User: The surface in question is a strand, with nearby helices and a loop, on a MobA-like NTP transferase domain-containing protein from Coprobacillaceae. How does this 68-residue minibinder cover it?

Target: MNKTYIIYLASGNSRRFKENKLLFPFQNKPLYQHALDLILKEYDHVIVVSQYNEILQYASQRGATSILCLESIHGLSYSIKAVVNYLNTLEKPFRMIFMVADQPYISMNTIDKLMHTKHKLASCAYKDKVGNPTLFDSSYIPELLLLKQDQGGRKVLNKHPDEVEYIQVENIRELYDIDYQEDLKQLQ

Starting binder: DLRRRLRAAARELGVDPDRYDFSPEAARRPGAGLVILFPEFLNPDDPAFRELKDLLKALGFDFTFVIE

Predicted starting complex, target first:
């Protein structure tokens, strides 16, 4: 079985918060820690990408590989390129699961389903709503390197619709990302 | 000499500069960026880190900083 790296994208900026929403308390700890604590407990190959020293320190102290990406403020593609530059130094083949730090309700069951896919591309879904996490085989690294600005892995998945496995999550809340203070009030 | 300063900044941060190709030819090589591995916690406010970053940019490198 090919090695799988979980890539935790923790660079988000929120125009609706005065500060970075990832650092904002959600259910008695910072938003970014919810899904991160879950994967750090269960997996050995976790990579965290952020411009925030607090997040990188937290992850490194708990066994993650941490990648500093100051350019992530300019778009998601910069975070993806930073981690892919690191991953290209590792022995292929491998698989990459991209997670976002603003989905506090993602479950281990969903991550386990992604881990067991036989497809080279996968995305989480609830009925016809698609979302993160997503999975890419290392053979898709050249396409990921072509992303620009705010483009993310969804653009690569959209080019190969017949090759993507859609992993159905059991609860639509797993796909919720926290973007607004009202979202935080409703989901707490 | 910018490369001498670059290597000194790397050493101050616990990075062995001899593990990396800091030549002008390497800075111009397409498709390959430097992946610089730090052995311990990296403080982005450390003056040595700021100097390392600024010198890598001034010398034209693409680079990624990794903390293991």
């Amino acid at each position: 079985m090919n090695k799988t790296y979980i890539i935790y994208l923790a660079s988000g900026n929120s125009r609706r918060f005065k500060e970075n929403k990832l650092l904002f308390p959600f259910q008695n700890k910072p938003l970014y820690q919810h899904a991160l604590d879950l994967i750090l407990k269960e997996y050995d190959h976790v990579i965290v990408v952020s411009q925030y020293n607090e997040i990188l320190q937290y992850a490194s102290q708990r066994g993650a590989t941490s990648i500093l990406c100051l350019e992530s403020i300019h778009g998601l593609s910069y975070s993806i390129k930073a981690v892919v530059n690191y991953l290209n130094t590792l022995e292929k083949p491998f698989r990459m699961i991209f997670m976002v730090a603003d989905q506090p309700y993602i479950s281990m069951n969903t991550i386990d389903k992604l881990m067991h896919t036989k497809h080279k591309l996968a995305s989480c879904a609830y009925k016809d709503k698609v979302g993160n996490p997503t999975l890419f085989d290392s053979s898709y690294i050249p396409e990921l390197l072509l992303l620009k600005q705010d483009q993310g892995g969804r653009k690569v998945l959209n080019k190969h619709p017949d090759e993507v496995e859609y992993i159905q999550v059991e609860n639509i809340r797993e796909l919720y990302d926290i973007d607004y203070q009202e979202d935080l009030k409703q989901l707490q | 000499d910018l490369r001498r300063r670059l290597r000194a900044a790397a050493r101050e941060l616990g990075v062995d500069p001899d593990r990396y190709d800091f030549s002008p030819e390497a800075a111009r090589r397409p498709g390959a960026g430097l992946v610089i591995l730090f052995p311990e916690f990296l403080n982005p406010d450390d003056p040595a880190f700021r100097e390392l970053k600024d010198l890598l940019k001034a010398l034209g490198f693409d680079f990624t900083f990794v903390i293991e």

Model: The binder's second strand pairs with the backbone of target S66 and L68, while side chains rest against the surrounding surface. All structures and binding changes here are computed, not measured. Each round makes substitutions in the best binder so far, called the reference.

User: The first round changes F to Y at position 41, which touches target N53 and Q57, and K to T at position 53, which touches target L70. Would that be a step backward?

Model: No, the prediction is more like standing still, so the start remains the reference. Binder Y41 keeps only target Q57, and T53 has no steady partner, suggesting the lost contacts matter little.

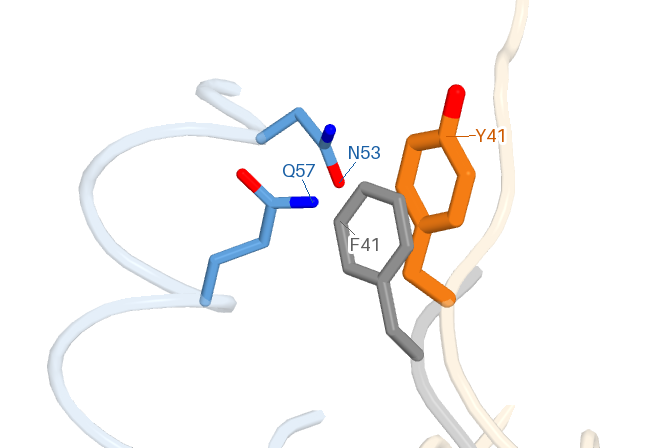
F to Y at position 41 beside target N53 and Q57, with the old side chain gray, the new one orange and target residues blue. Each close-up shows one of several predicted models, with close polar atoms joined by dashes; the description keeps to bonds found in a majority of the models.

User: Which direction does affinity move with G to H at position 33, a loop residue without steady contact, and K to H at position 53, on the third helix against target L70?

Model: Sharply upward in the prediction, making this the reference. Binder H33 meets target N85, while H53 keeps target L70 and hydrogen-bonds to E71. Either addition could explain the gain.

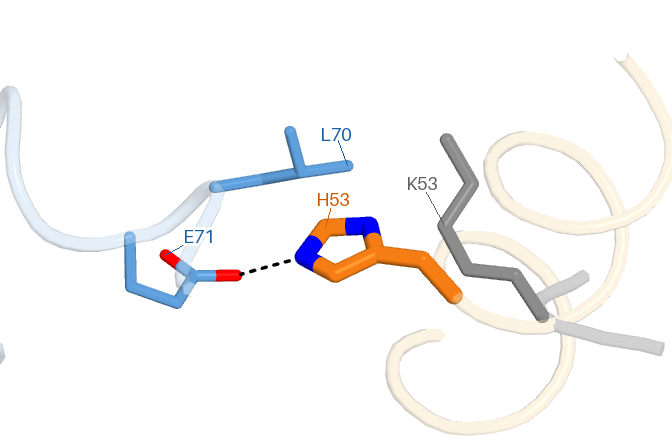
K to H at position 53, with target L70 and E71.

User: Binder F49 in the third helix touches target L68, and strand residue V66 touches target Y86. What do F to N at position 49 and V to M at position 66 do to affinity?

Model: They lower it, as modelled. Binder N49 only grazes target L70, and M66 reaches target T65, I67 and Y86. The pose shifts, losing hydrogen bonds to target E71 and A82, which may outweigh the added packing.

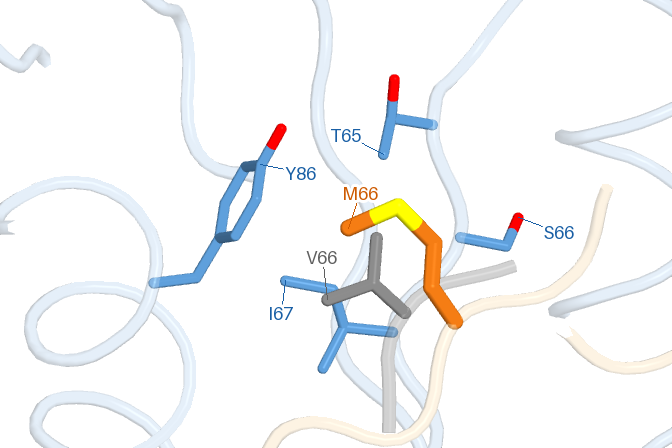
V to M at position 66, with target T65, S66, I67 and Y86.

User: Binder T64, in the pairing strand, lies against target I67 and A82 and hydrogen-bonds to the latter's backbone. Would T to M at position 64 be a step backward?

Model: Yes, predicted binding worsens greatly, and the binder cannot be placed reliably. Methionine is longer and lacks a hydroxyl, so it probably sacrifices both fit and hydrogen bond.

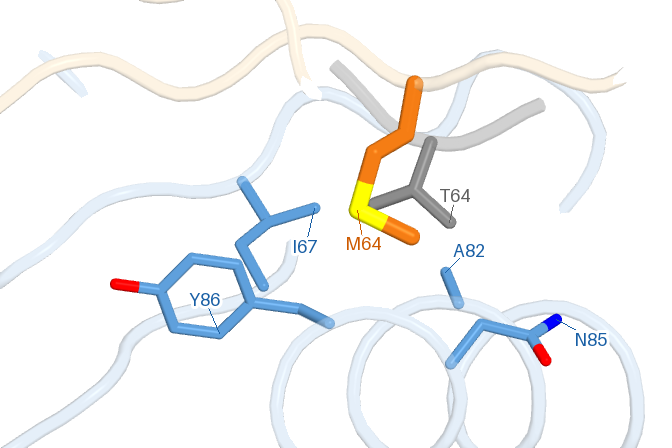
T to M at position 64, with target I67, A82, N85 and Y86.

User: Where does affinity go with V to T at position 35, on the first strand against target Y86, and F to M at position 65, which pairs with and leans on target L68?

Model: Far downward, by prediction. Binder T35 still touches target Y86, while M65 keeps the backbone bond but loses the packing. That loss, or a polar group against the tyrosine ring, may be responsible.

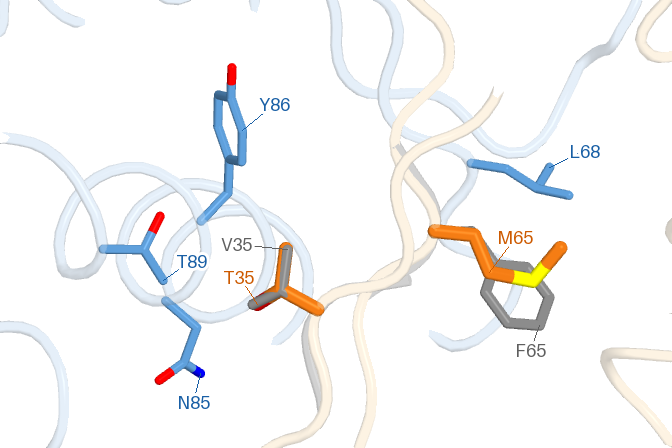
F to M at position 65 and V to T at position 35, with target L68, N85, Y86 and T89.

User: What happens to affinity with A to V at position 27, in the second helix without steady target contact, and H to I at position 33, against target N85?

Model: Computed affinity falls steeply. Binder V27 gains no partner and I33 still meets target N85. Some contacts form elsewhere, while binder F65 leaves target L68. A branched, nonpolar residue may suit asparagine poorly, but neither substitution is isolated.

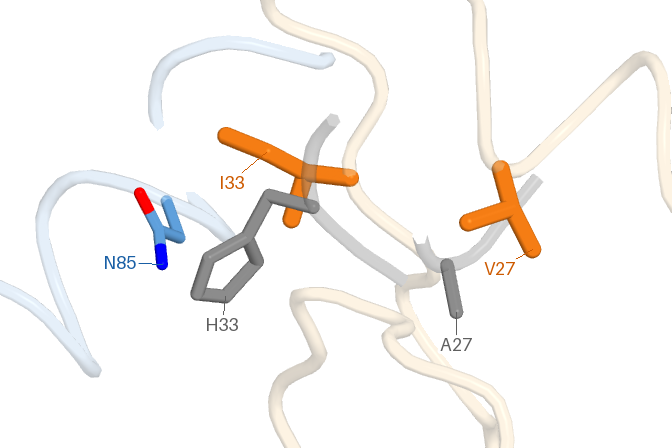
H to I at position 33 and A to V at position 27, with target N85.

User: Would P to A at position 44, a loop residue resting on target N53, set the binder back?

Model: No, it is a predicted step forward and becomes the reference. Binder A44 touches target L68, and its backbone hydrogen-bonds to target N53, which also bonds to binder N43. Removing proline's ring frees a backbone NH and probably lets the loop settle better.

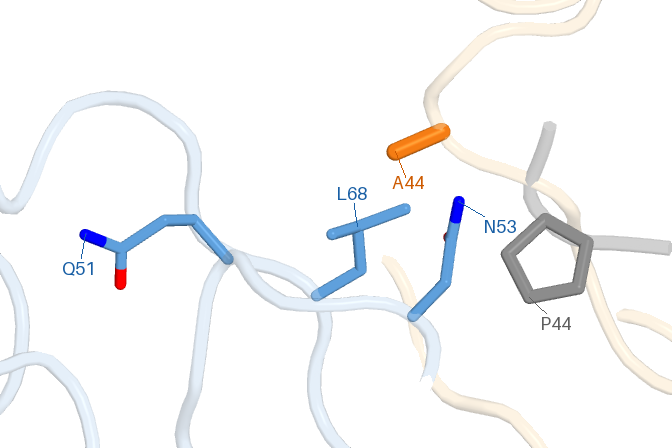
P to A at position 44, the old binder overlaid on the new pose, with target Q51, N53 and L68.

User: Binder F41 now touches target N53, L56 and Q57, and T64 still holds target I67 and A82. Which way does affinity move with F to V at position 41 and T to H at position 64?

Model: Steeply downward in the prediction, with no dependable pose. The earlier methionine result suggests that position 64 resists bulk, though the smaller residue at 41 may contribute.

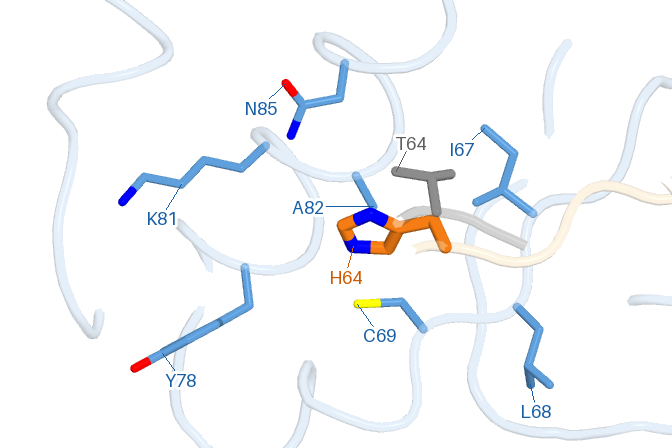
T to H at position 64, with target residues including I67, A82 and N85.

User: What does D to H at position 46, a loop site with no steady target contact, do to affinity?

Model: It raises predicted affinity, giving a new reference. Binder H46 has no steady partner either, but K57 now rests on target E71, F65 on target L68 and A44 on target N53, while binder F41 disengages. The effect looks indirect, perhaps through loop shape or the removed negative charge.

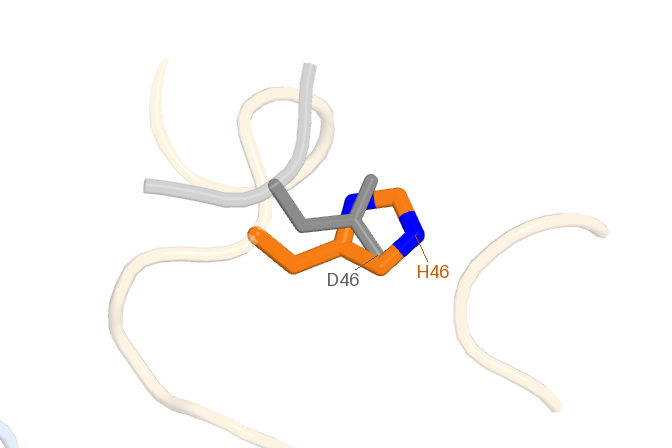
D to H at position 46, with no target residue near enough to draw.

User: Binder K57 forms a salt bridge with target E71, and F65 lies on target L68. Would K to R at position 57 with F to R at position 65 be a step backward?

Model: Yes, modelled binding worsens greatly. Binder R57 loses the bridge despite keeping the charge, R65 retains only its backbone bond, and H53 stops touching target E71. Losses at either site could account for it.

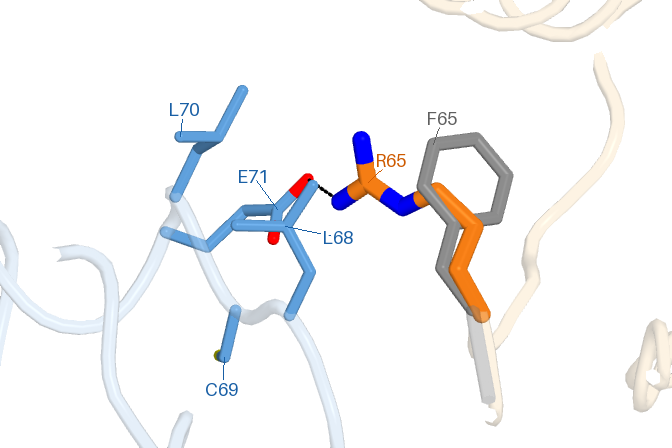
F to R at position 65, with target L68, C69, L70 and E71.

User: Where does affinity head with N to L at position 43, which hydrogen-bonds to target N53, and I to R at position 67, which pairs with target S66?

Model: Downward, as computed. Binder R67 keeps the pairing, while L43 touches target Q57 instead. Leucine's side chain cannot hydrogen-bond, a plausible cost, although binder D45 picks up target N53 and the arginine may share the blame.

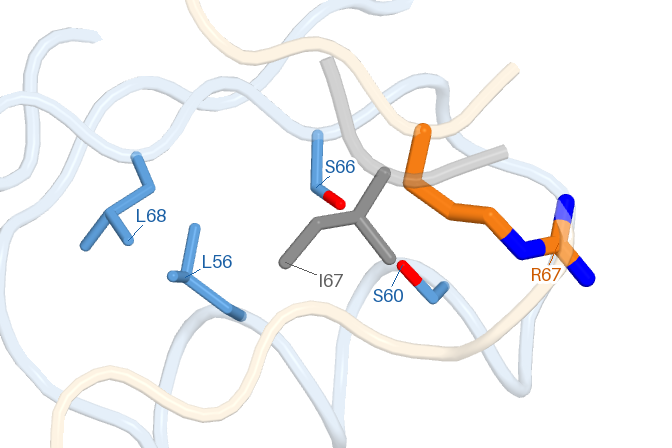
I to R at position 67, with target L56, S60, S66 and L68.

User: Binder loop residue E40 has no steady partner, and strand residue D62 just brushes target N85. What do E to P at position 40 and D to S at position 62 do to affinity?

Model: They raise it in the prediction, and both enter the reference. The contacts are unchanged and do not explain why. A stiffer loop or less negative charge might help.

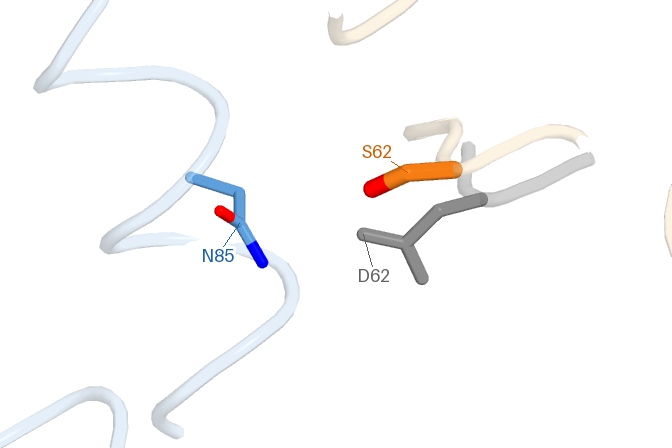
D to S at position 62, with target N85.

User: Binder A44 touches target L68 and N53, with a backbone bond to the latter. Would A to L at position 44 be a step backward?

Model: Yes, binding is expected to worsen. Binder L44 touches target N53 and L56 but loses the backbone bond and target L68. The larger side chain probably keeps the loop from seating as before.

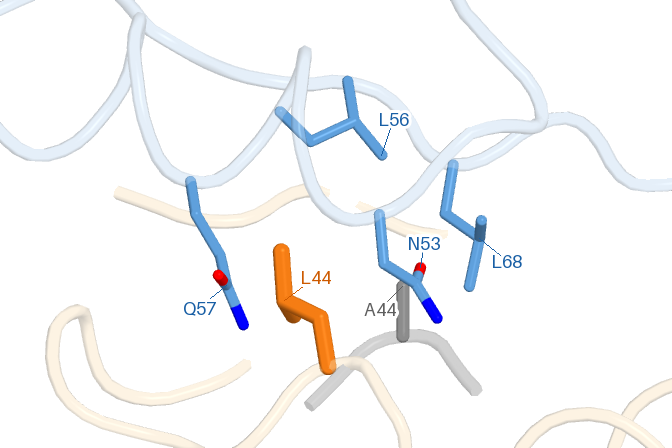
A to L at position 44, with target N53, L56, Q57 and L68.

User: Which direction does affinity take with H to D at position 33, against target N85, and A to P at position 44, against target N53 and L68?

Model: Far downward, as modelled. Binder D33 still meets target N85, and P44 touches target N53 and L56 without the backbone bond. Proline likely undoes the earlier gain, and the added negative charge may cost more.

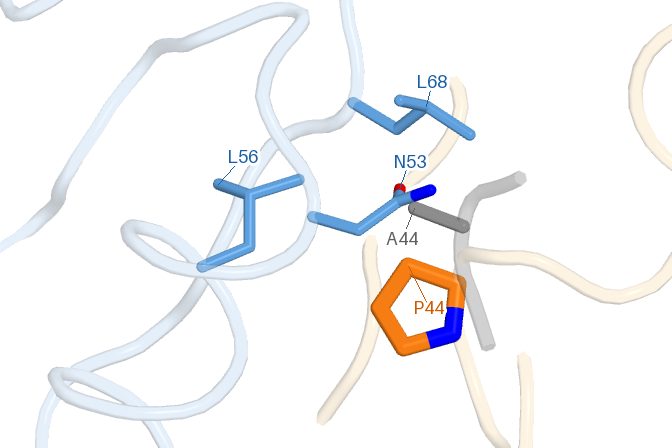
A to P at position 44, with target N53, L56 and L68.

User: What happens to affinity with F to W at position 49, which rests on target L68, and I to V at position 67, which pairs with target S66?

Model: Predicted affinity drops sharply. Both contacts survive, though binder A44 loses target L68. That hardly explains so large a fall; tryptophan may crowd the loop, or valine may fill its site less well.

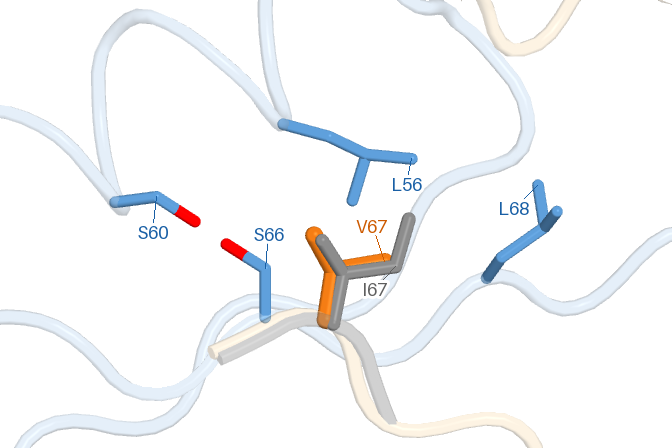
I to V at position 67, with target L56, S60, S66 and L68.

User: Would H to A at position 33, beside target N85, set the binder back?

Model: No, predicted binding stands about still, and the reference keeps histidine. Binder A33 still touches target N85, which gains a hydrogen bond from binder T64. The ring seems dispensable, hinting that the earlier gain comes from binder H53 or simply from replacing glycine.

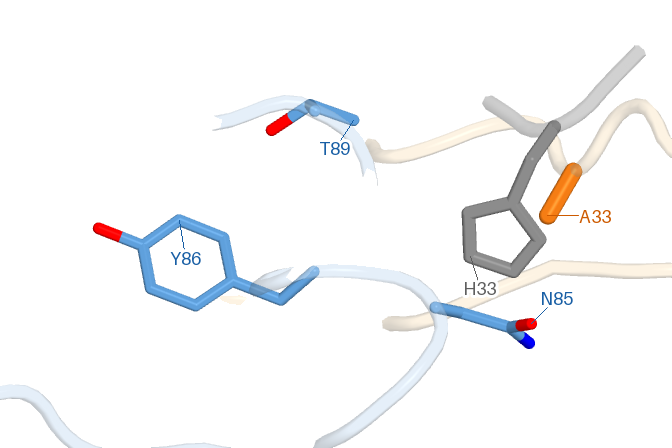
H to A at position 33, with target N85, Y86 and T89.

User: Which way does affinity move with L to Q at position 42, a loop residue whose backbone bonds to target Q57?

Model: It stays put in the prediction, so the reference stands. Binder Q42 makes the same bond, which presumably depends little on the side chain.

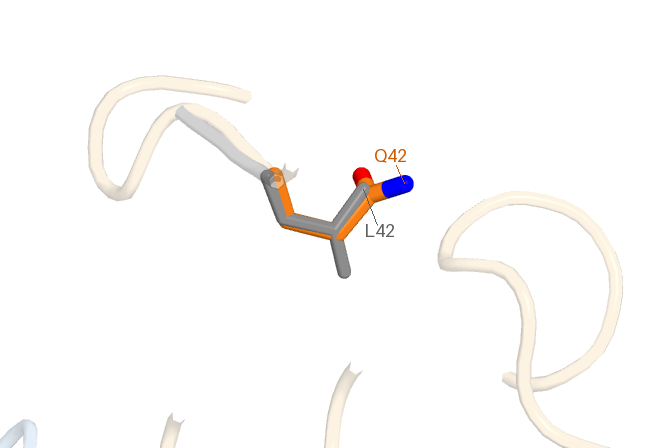
L to Q at position 42, with no target residue close enough to show.

User: What does F to V at position 49, against target L68, do to affinity?

Model: Nothing meaningful; computed affinity holds steady and the reference is unchanged. Binder V49 only skims target L68 and L70, but binder I67 gains packing against target L56 and S66, perhaps compensating.

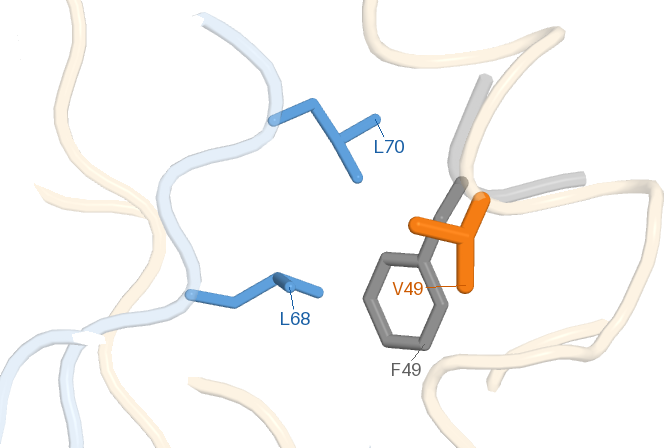
F to V at position 49, with target L68 and L70.

User: Which design comes out best overall?

Model: The reference from the twelfth round, predicted to bind far better than the start. It carries H33, P40, A44, H46, H53 and S62.

Final binder: DLRRRLRAAARELGVDPDRYDFSPEAARRPGAHLVILFPPFLNADHPAFRELHDLLKALGFSFTFVIE

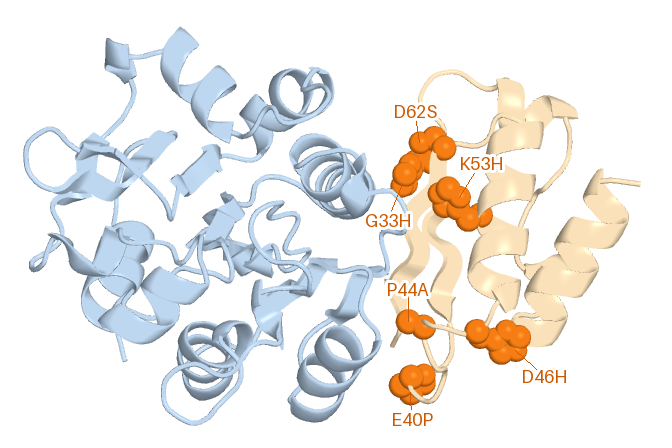
The final complex, with the target pale blue, the binder pale orange and side chains that differ from the start as orange spheres.

User: What does this target want from a binder?

Model: The predictions favor a paired strand, with binder F65 and I67 bonding to the backbones of target L68 and S66, and the small, hydroxyl-bearing T64 bonding to target A82. Around it they favor nonpolar packing: binder V35 and V66 on target Y86, and binder F65 and F49 on target L68, though valine serves at 49.

Toward the edges, they favor binder H53 and K57 against target E71, and a loop that hydrogen-bonds to target N53 through binder N43 and a small A44. Binder position 33 accepts histidine or alanine, and 42 leucine or glutamine.

They disfavor bulk at binder position 64 and proline or leucine at 44. Less certainly, since the evidence is paired or indirect, they argue against replacing binder F65 and against acidic residues at 33, 40, 46 and 62.